Changing a nanobody one residue at a time against a RelE/ParE family toxin

The target is a type II toxin-antitoxin system RelE/ParE family toxin from Synechococcus lacustris, possibly one domain of it: MIDFAFHPEAQNEFKFSIDIYEEYEKSLGHKFAVEVFRTVERILMYPDAWPFINSSIRRCLLRRFPYGIIYAYNKQKEEIIVLAVMHLHRDPKYWVYRV
The binder is a nanobody, numbered sequentially along the chain shown, and the first template is: QVQLQESGGGVVGPGGSLRLACAFSGRIPSTYAIAWFRQTPGEERDFVAAIARVVDYTSYGDFVEGRFTITRDNAKNTVNLQMNFLKPEDTADYYCAAIRFTGDTEEADYWGQGTQVTVSS

Predicted starting complex, target first:
Amino acid sequence: MIDFAFHPEAQNEFKFSIDIYEEYEKSLGHKFAVEVFRTVERILMYPDAWPFINSSIRRCLLRRFPYGIIYAYNKQKEEIIVLAVMHLHRDPKYWVYRV
Amino acid sequence: QVQLQESGGGVVGPGGSLRLACAFSGRIPSTYAIAWFRQTPGEERDFVAAIARVVDYTSYGDFVEGRFTITRDNAKNTVNLQMNFLKPEDTADYYCAAIRFTGDTEEADYWGQGTQVTVSS
């Protein structure tokens, strides 16, 4: 069983993005949160299936939202760490120092 | 084997408060939430609140209307439901459960035995 955790800054991005969507439309923040969890479930089911975006970090795209889950997978520890909940039009380098 | 045990139920007057606790043990997957449901005789269980296990995200049923707060204590493996401004309509058996936090499947994989809350004058 693989466990996951959020880097503290990724958790802040998650919460901030939920608040933005909820301000835009009632319940949309909740729908965004559910899709993040579904995406993490896909990652946990197939942690090696998603493309690398650099030598050690992978991205799995959300469905229906312009976001990706940026994560690292430690096979030996059977752990996933979510490094970012990233809007797809952002420069991907801002999370590099979160490892 | 996952086990969930509720406590803190009781009888209060309208406008009163109760704090429910859910002690859990065993290995619950990290994508799960700990949730509260309630049930009156002859009805389906209603979703009350959920809290994700590894991130600070909570969800509440519409009838809660800001009156309840769900929190977790990871060191003690407990989840608490603070219930304020209780109404007679809140009278029910309250159940703790471990659920997938995805919205498409609200069927819990693990249930506690329940604790009764009665709001009466």
Every structure and every binding effect described here is computed, not measured.

Q: The first round tests the mutation tyrosine 57 to phenylalanine, in CDR2. In the template, Tyr57 packs against the target's Ile18 and Ala33 and hydrogen-bonds to its His30. What does removing only the hydroxyl do?

A: Predicted binding is reduced, and the template stays. Phe57 still rests on Ile18, Ala33 and His30, but the hydrogen bond is gone. Nearby, the binder's Asp56 also loses its salt bridge with the target's Lys15. The ring alone is probably not enough here; the polar hydroxyl seems to matter too.

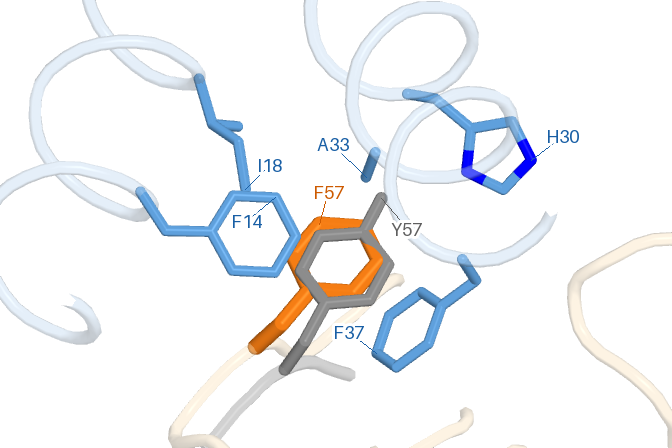
Close-up of tyrosine 57 to phenylalanine, with the old side chain gray, the new one orange and the target's Phe14, Ile18, His30, Ala33 and Phe37 blue. Dashes in these pictures mark polar contacts in a single prediction; some don't hold up in repeat predictions, and the text doesn't count them.

Q: The same CDR2 position is changed again, now tyrosine 57 to arginine. The template's Tyr57 still has its packing on Ile18 and Ala33 and its bond to His30. Can a long, charged chain replace an aromatic one?

A: This mutation is predicted to be very harmful, and the template is kept. The model does not settle on a reliable placement for Arg57, so no new contacts can be read from it. A likely reason is that a positive charge is a poor substitute for an aromatic ring beside nonpolar Ile18 and Ala33.

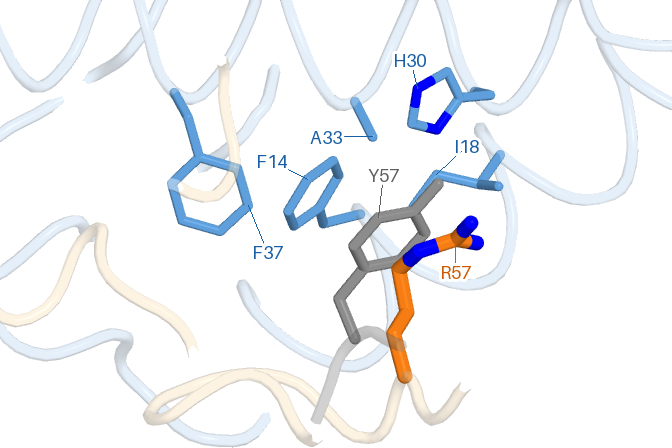
Close-up of tyrosine 57 to arginine, with the target's Phe14, Ile18, His30, Ala33 and Phe37.

Q: In CDR3, aspartate 104 to asparagine removes a negative charge while barely changing the size. Asp104 makes no steady contact with the target in the template. Does the charge matter?

A: Predicted binding is essentially unchanged, so the mutation is not carried forward. Asn104 makes no steady contact either, which fits a side chain that contributes little in this template.

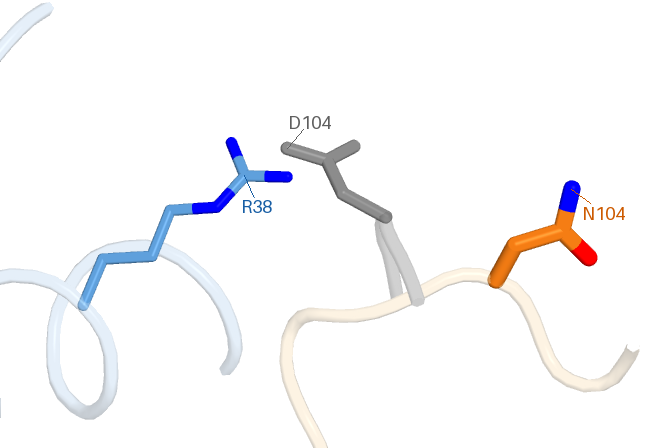
Close-up of aspartate 104 to asparagine, with the target's Arg38.

Q: Next comes arginine 100 to phenylalanine, also in CDR3. Arg100 forms a salt bridge with the target's Glu41. Can a flat aromatic ring take over?

A: The variant ranks lower, and the template stands. Phe100 does find surface to lie on, touching the target's Phe37, Arg38 and Glu41, yet it cannot pair with a negative charge. Losing that pairing probably costs more than the added packing returns.

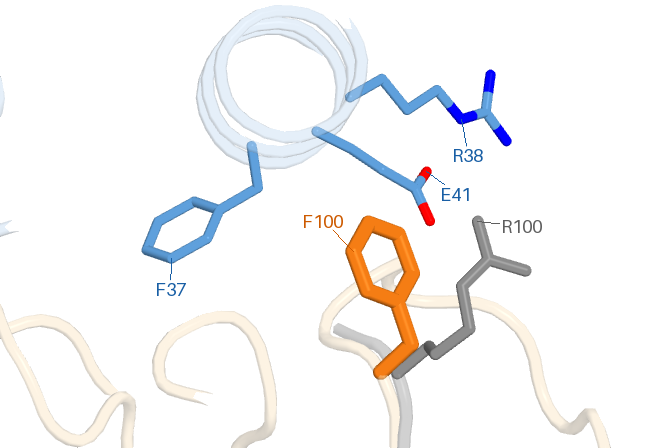
Close-up of arginine 100 to phenylalanine, with the target's Phe37, Arg38 and Glu41.

Q: Position 104 returns with aspartate 104 to glutamate, which keeps the negative charge on a longer chain. Asp104 has no steady target contact to lose. Does the extra reach help?

A: It is predicted to be harmless, no more, and the template does not change. Glu104 comes only marginally within range of the target's Arg38. The opposite charges could attract, but so slight a contact would be expected to add little.

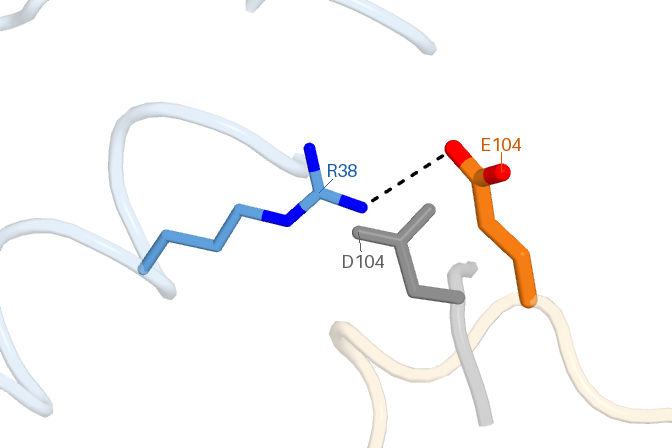
Close-up of aspartate 104 to glutamate, with the target's Arg38.

Q: Threonine 102 to methionine puts a longer, greasier side chain in CDR3. Thr102 makes only faint contact with the target's Val34 and Arg38. What does the larger residue bring?

A: Predicted binding stays about the same, and the template is retained. Met102 now packs against the target's His30 and Phe37, and its backbone hydrogen-bonds to His30. Meanwhile the neighboring Phe101 gives up its packing on Phe37 for Arg38, and the binder's Ser30 loses a hydrogen bond to the backbone of Phe4. Gains and losses may roughly cancel.

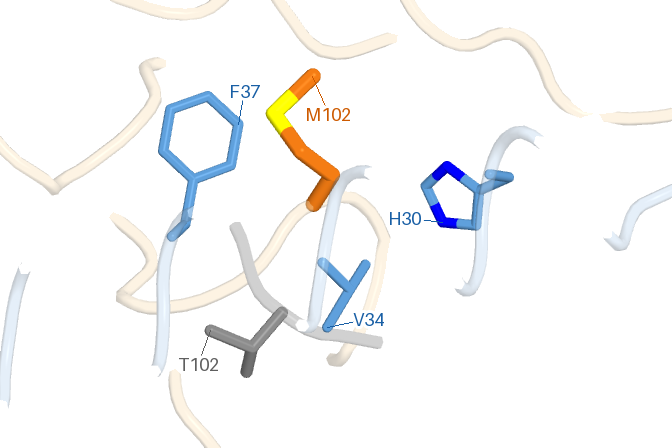
Close-up of threonine 102 to methionine, the old binder laid onto the new pose, with the target's His30, Val34 and Phe37.

Q: In CDR1, serine 30 to glutamate is tried. Ser30 packs against the target's Asp3 and Phe4, and its side chain hydrogen-bonds to the backbone of Phe4. How does a larger, negative residue fare?

A: Predicted binding is reduced, so Ser30 remains. Glu30 keeps only the packing on Phe4, and the binder's Arg27 loses its hydrogen bond to the backbone of Met1. Glutamate is bulkier than serine and shares its negative charge with the target's Asp3, so both size and repulsion may count against it.

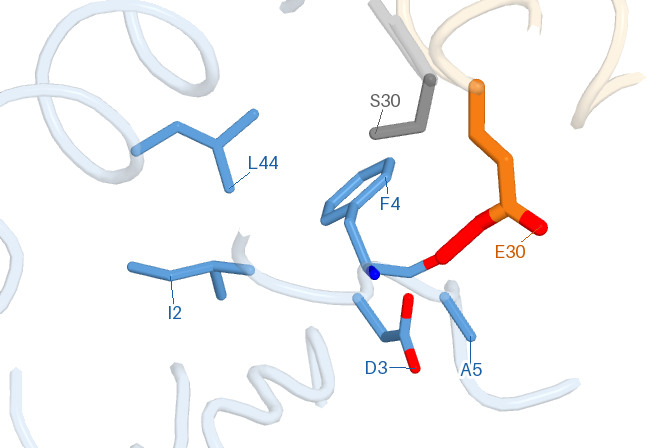
Close-up of serine 30 to glutamate, with the target's Ile2, Asp3, Phe4, Ala5 and Leu44.

Q: One residue earlier in CDR1, proline 29 to tyrosine is tested. Pro29 packs against the target's Met1. Does a large aromatic side chain make better use of this edge?

A: The variant ranks lower, and proline stays in the template. Tyr29 touches both Met1 and Asp3, more than proline did, while the binder's Arg27 no longer packs on Met1. These contacts do not clearly explain the drop, though the added bulk may disturb its neighbor.

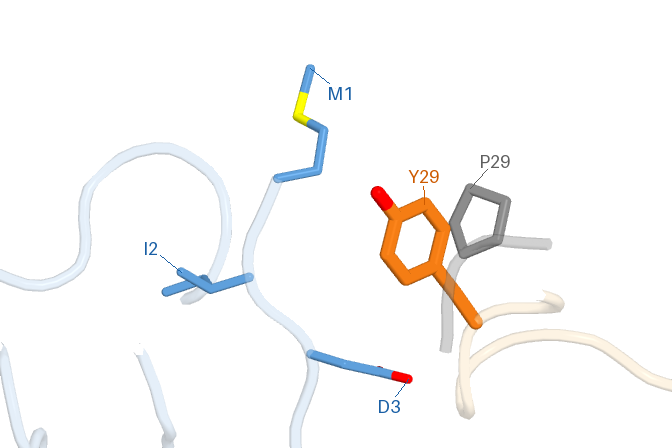
Close-up of proline 29 to tyrosine, with the target's Met1, Ile2 and Asp3.

Q: Serine 30 to tryptophan brings the largest side chain to the CDR1 position seen before. The template's Ser30 still has its packing on Asp3 and Phe4 and its hydrogen bond to the backbone of Phe4. Is a big, uncharged ring more welcome than glutamate?

A: No: predicted binding is again reduced, and the template holds. Trp30 packs on Phe4 but loses both the contact with Asp3 and the hydrogen bond. Since this residue carries no charge, bulk seems to be a problem in its own right.

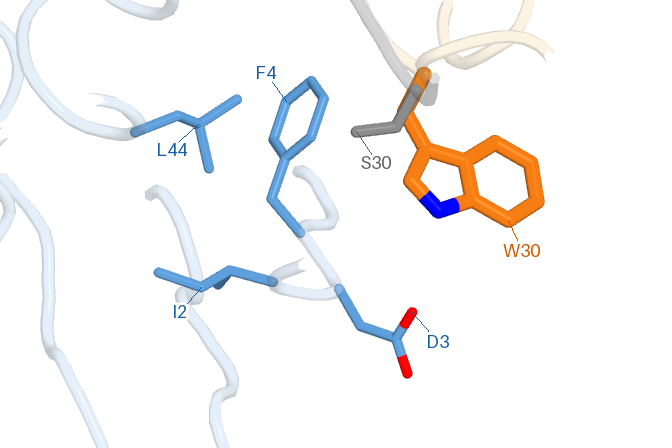
Close-up of serine 30 to tryptophan, with the target's Ile2, Asp3, Phe4 and Leu44.

Q: Back in CDR2, valine 55 to threonine swaps a nonpolar side chain for a polar one of similar size. Val55 packs on the target's Phe6, Phe14 and Phe37. Can a hydroxyl be afforded among three aromatic residues?

A: Predicted binding is improved, and threonine 55 becomes part of the template. Thr55 keeps all three packing contacts. Elsewhere, the binder's Thr31 gains a hydrogen bond to the target's Glu41, while Asp56 loses its packing on Lys15. The similar size probably explains why the packing survives; the source of the gain is less clear from the contacts.

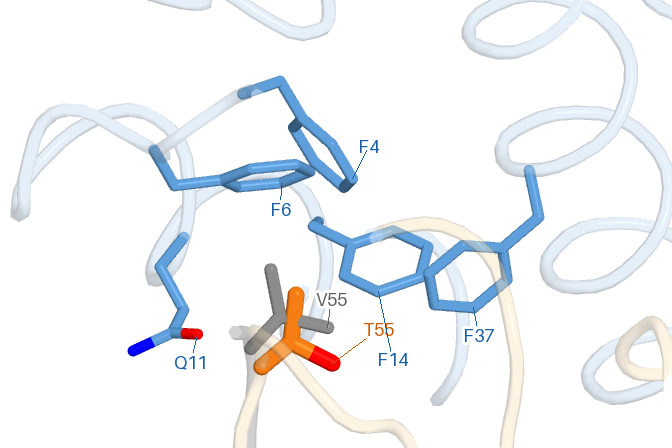
Close-up of valine 55 to threonine, with the target's Phe4, Phe6, Gln11, Phe14 and Phe37.

Q: With Thr55 in place, alanine 108 to asparagine changes a CDR3 residue that has no steady contact with the target. Can a mutation away from the contact surface matter?

A: The variant ranks higher, and asparagine 108 joins threonine 55 in the template. Asn108 itself still touches nothing steadily. The differences lie elsewhere: Ser30 now hydrogen-bonds to the target's Asp3 through both backbone and side chain, while Thr31 loses its bond to Glu41 and Ala52 its packing on Phe37. Any benefit would have to be indirect, and the contacts do not show how it arises.

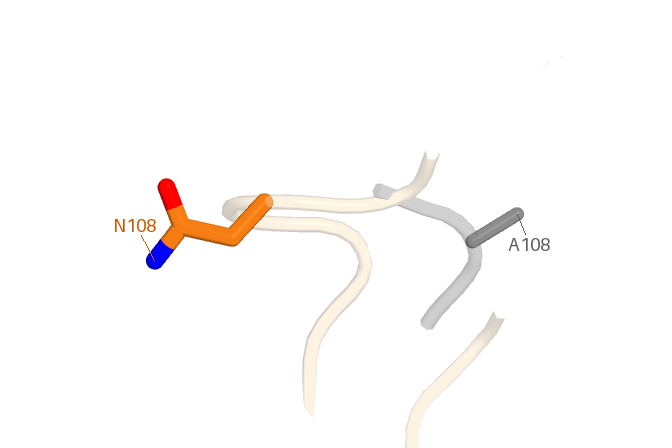
Close-up of alanine 108 to asparagine, the old binder laid onto the new pose, with no target residue close enough to be drawn.

Q: On this new template, serine 30 to histidine is tried. Ser30 now holds Asp3 with backbone and side-chain hydrogen bonds, packs on Asp3 and Phe4, and bonds to the backbone of Phe4. Does histidine keep this network?

A: Only in part, and predicted binding is strongly reduced; the template is unchanged. His30 keeps the packing and the bond to Phe4's backbone but loses both hydrogen bonds to Asp3. The binder's Thr55 also loses a bond to the target's Gln11. As with the other replacements here, the larger side chain probably fits less well than serine.

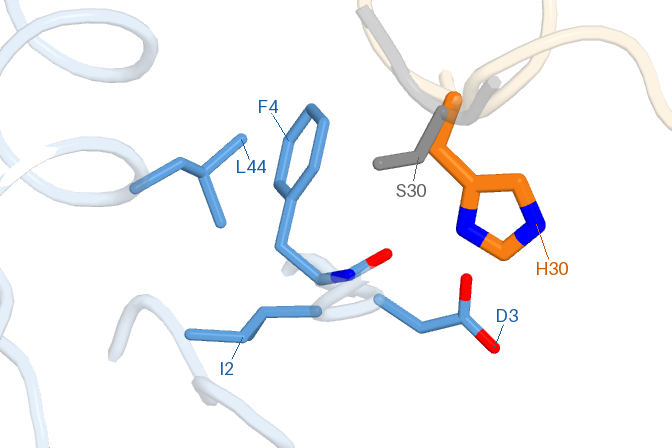
Close-up of serine 30 to histidine, with the target's Ile2, Asp3, Phe4 and Leu44.

Q: Phenylalanine 101 to isoleucine replaces an aromatic CDR3 residue with a smaller nonpolar one. Phe101 packs on the target's Ala33, Val34 and Phe37. Is being greasy sufficient?

A: Apparently not: the mutation is predicted to be very harmful, and Phe101 stays. Ile101 reaches only Phe37. The likely loss is the broad surface of the ring, which covers all three target residues.

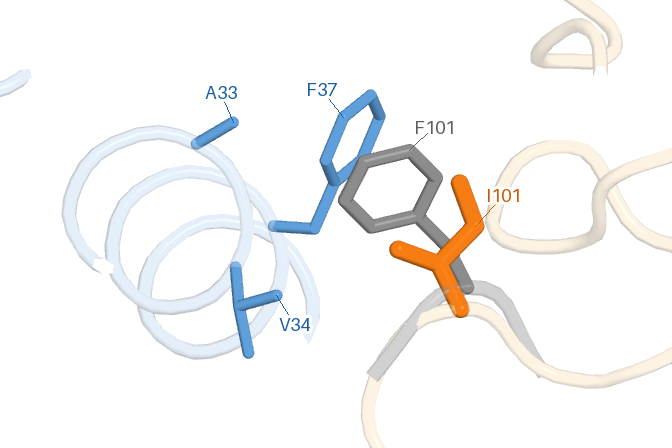
Close-up of phenylalanine 101 to isoleucine, with the target's Ala33, Val34 and Phe37.

Q: Arginine 100 to glycine removes the CDR3 side chain that forms a salt bridge with the target's Glu41. What is left without it?

A: Very little: the variant ranks far lower, and the template keeps Arg100. The model gives no dependable placement for Gly100. Glycine has no side chain to offer Glu41, which agrees with the earlier loss when phenylalanine removed the positive charge.

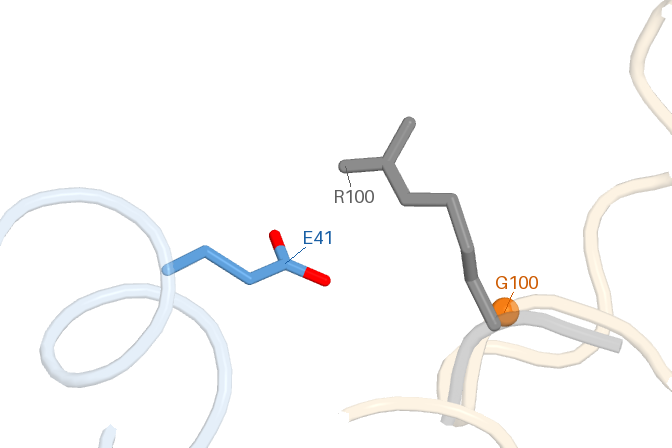
Close-up of arginine 100 to glycine, with the target's Glu41.

Q: Phenylalanine 101 to leucine offers a differently shaped nonpolar chain. The template's Phe101 still covers Ala33, Val34 and Phe37. Does leucine succeed where isoleucine does not?

A: It does not; predicted binding is strongly reduced, and the template stands. Leu101 also keeps only Phe37. Some new packing appears in CDR2, from Asp56 on Gln11 and from Tyr57 on Phe37, without rescuing the design. Two nonpolar replacements now suggest that the aromatic ring itself matters.

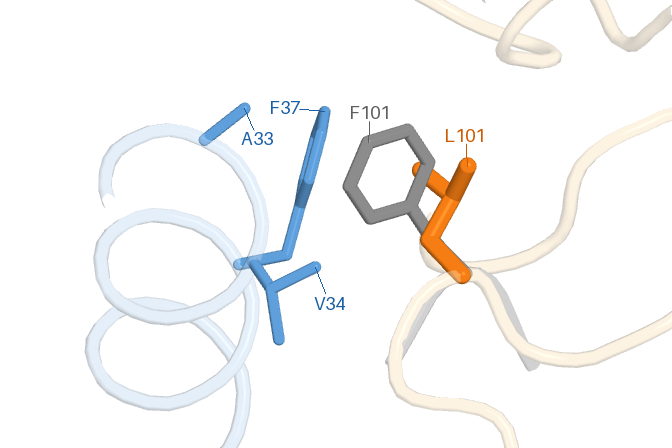
Close-up of phenylalanine 101 to leucine, with the target's Ala33, Val34 and Phe37.

Q: Aspartate 56 to leucine changes a CDR2 residue whose side chain forms a salt bridge with the target's Lys15 and whose backbone hydrogen-bonds to Gln11. Can a nonpolar side chain serve instead?

A: The mutation is predicted to be very harmful and is not kept. Leu56 has no steady target contact, and Thr55 loses its bond to Gln11 as well. Leucine cannot answer the positive charge of Lys15, which is the simplest explanation.

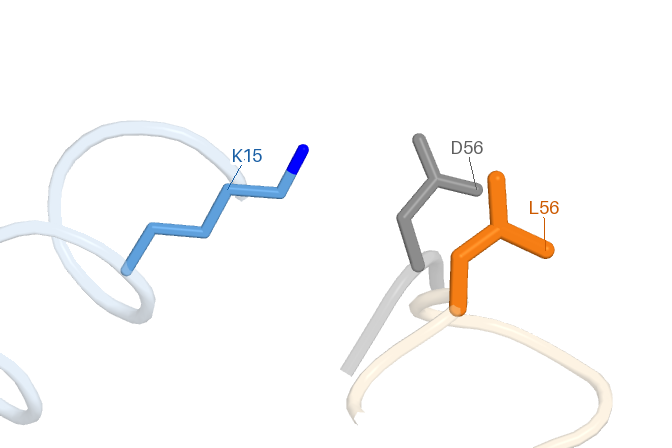
Close-up of aspartate 56 to leucine, with the target's Lys15.

The best design is therefore the template carrying valine 55 to threonine and alanine 108 to asparagine, with predicted binding much improved over the start: QVQLQESGGGVVGPGGSLRLACAFSGRIPSTYAIAWFRQTPGEERDFVAAIARVTDYTSYGDFVEGRFTITRDNAKNTVNLQMNFLKPEDTADYYCAAIRFTGDTEENDYWGQGTQVTVSS

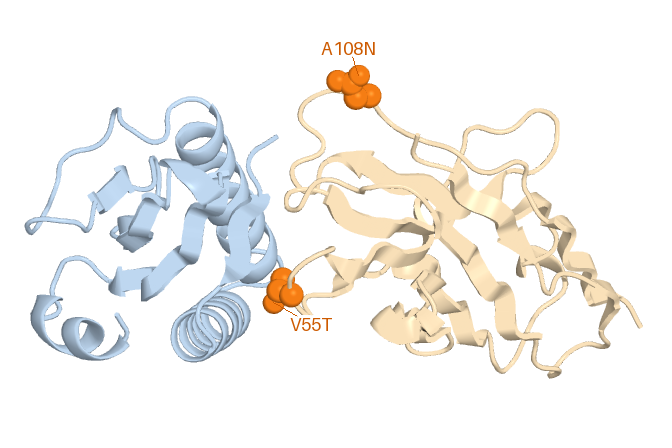
The whole final complex, target pale blue and binder pale orange, with the side chains that differ from the start as orange spheres.

What does this target want from a binder? The predictions favor opposite charges at two places: an arginine at 100 facing the target's Glu41, and an aspartate at 56 facing Lys15. Between them, they favor aromatic residues, with Phe101 covering Ala33, Val34 and Phe37, and Tyr57 adding a hydroxyl for His30 to its packing on Ile18 and Ala33. In CDR1, position 30 calls for something small and polar beside Asp3 and Phe4; glutamate, tryptophan and histidine all rank lower. Proline is preferred to tyrosine at 29, the only swap tried there.

Threonine at 55 is predicted to be helpful, keeping its place among the aromatic residues and bonding to Gln11 in the final model. Asparagine at 108 also helps, for reasons the contacts leave open. Positions 102 and 104 tolerate the changes tried in the first template, although both make firmer contacts in the final one, so that tolerance may not carry over. What the predictions advise against is bulk at position 30, loss of charge at 56 or 100, and trading the aromatic ring at 101 for a smaller nonpolar chain.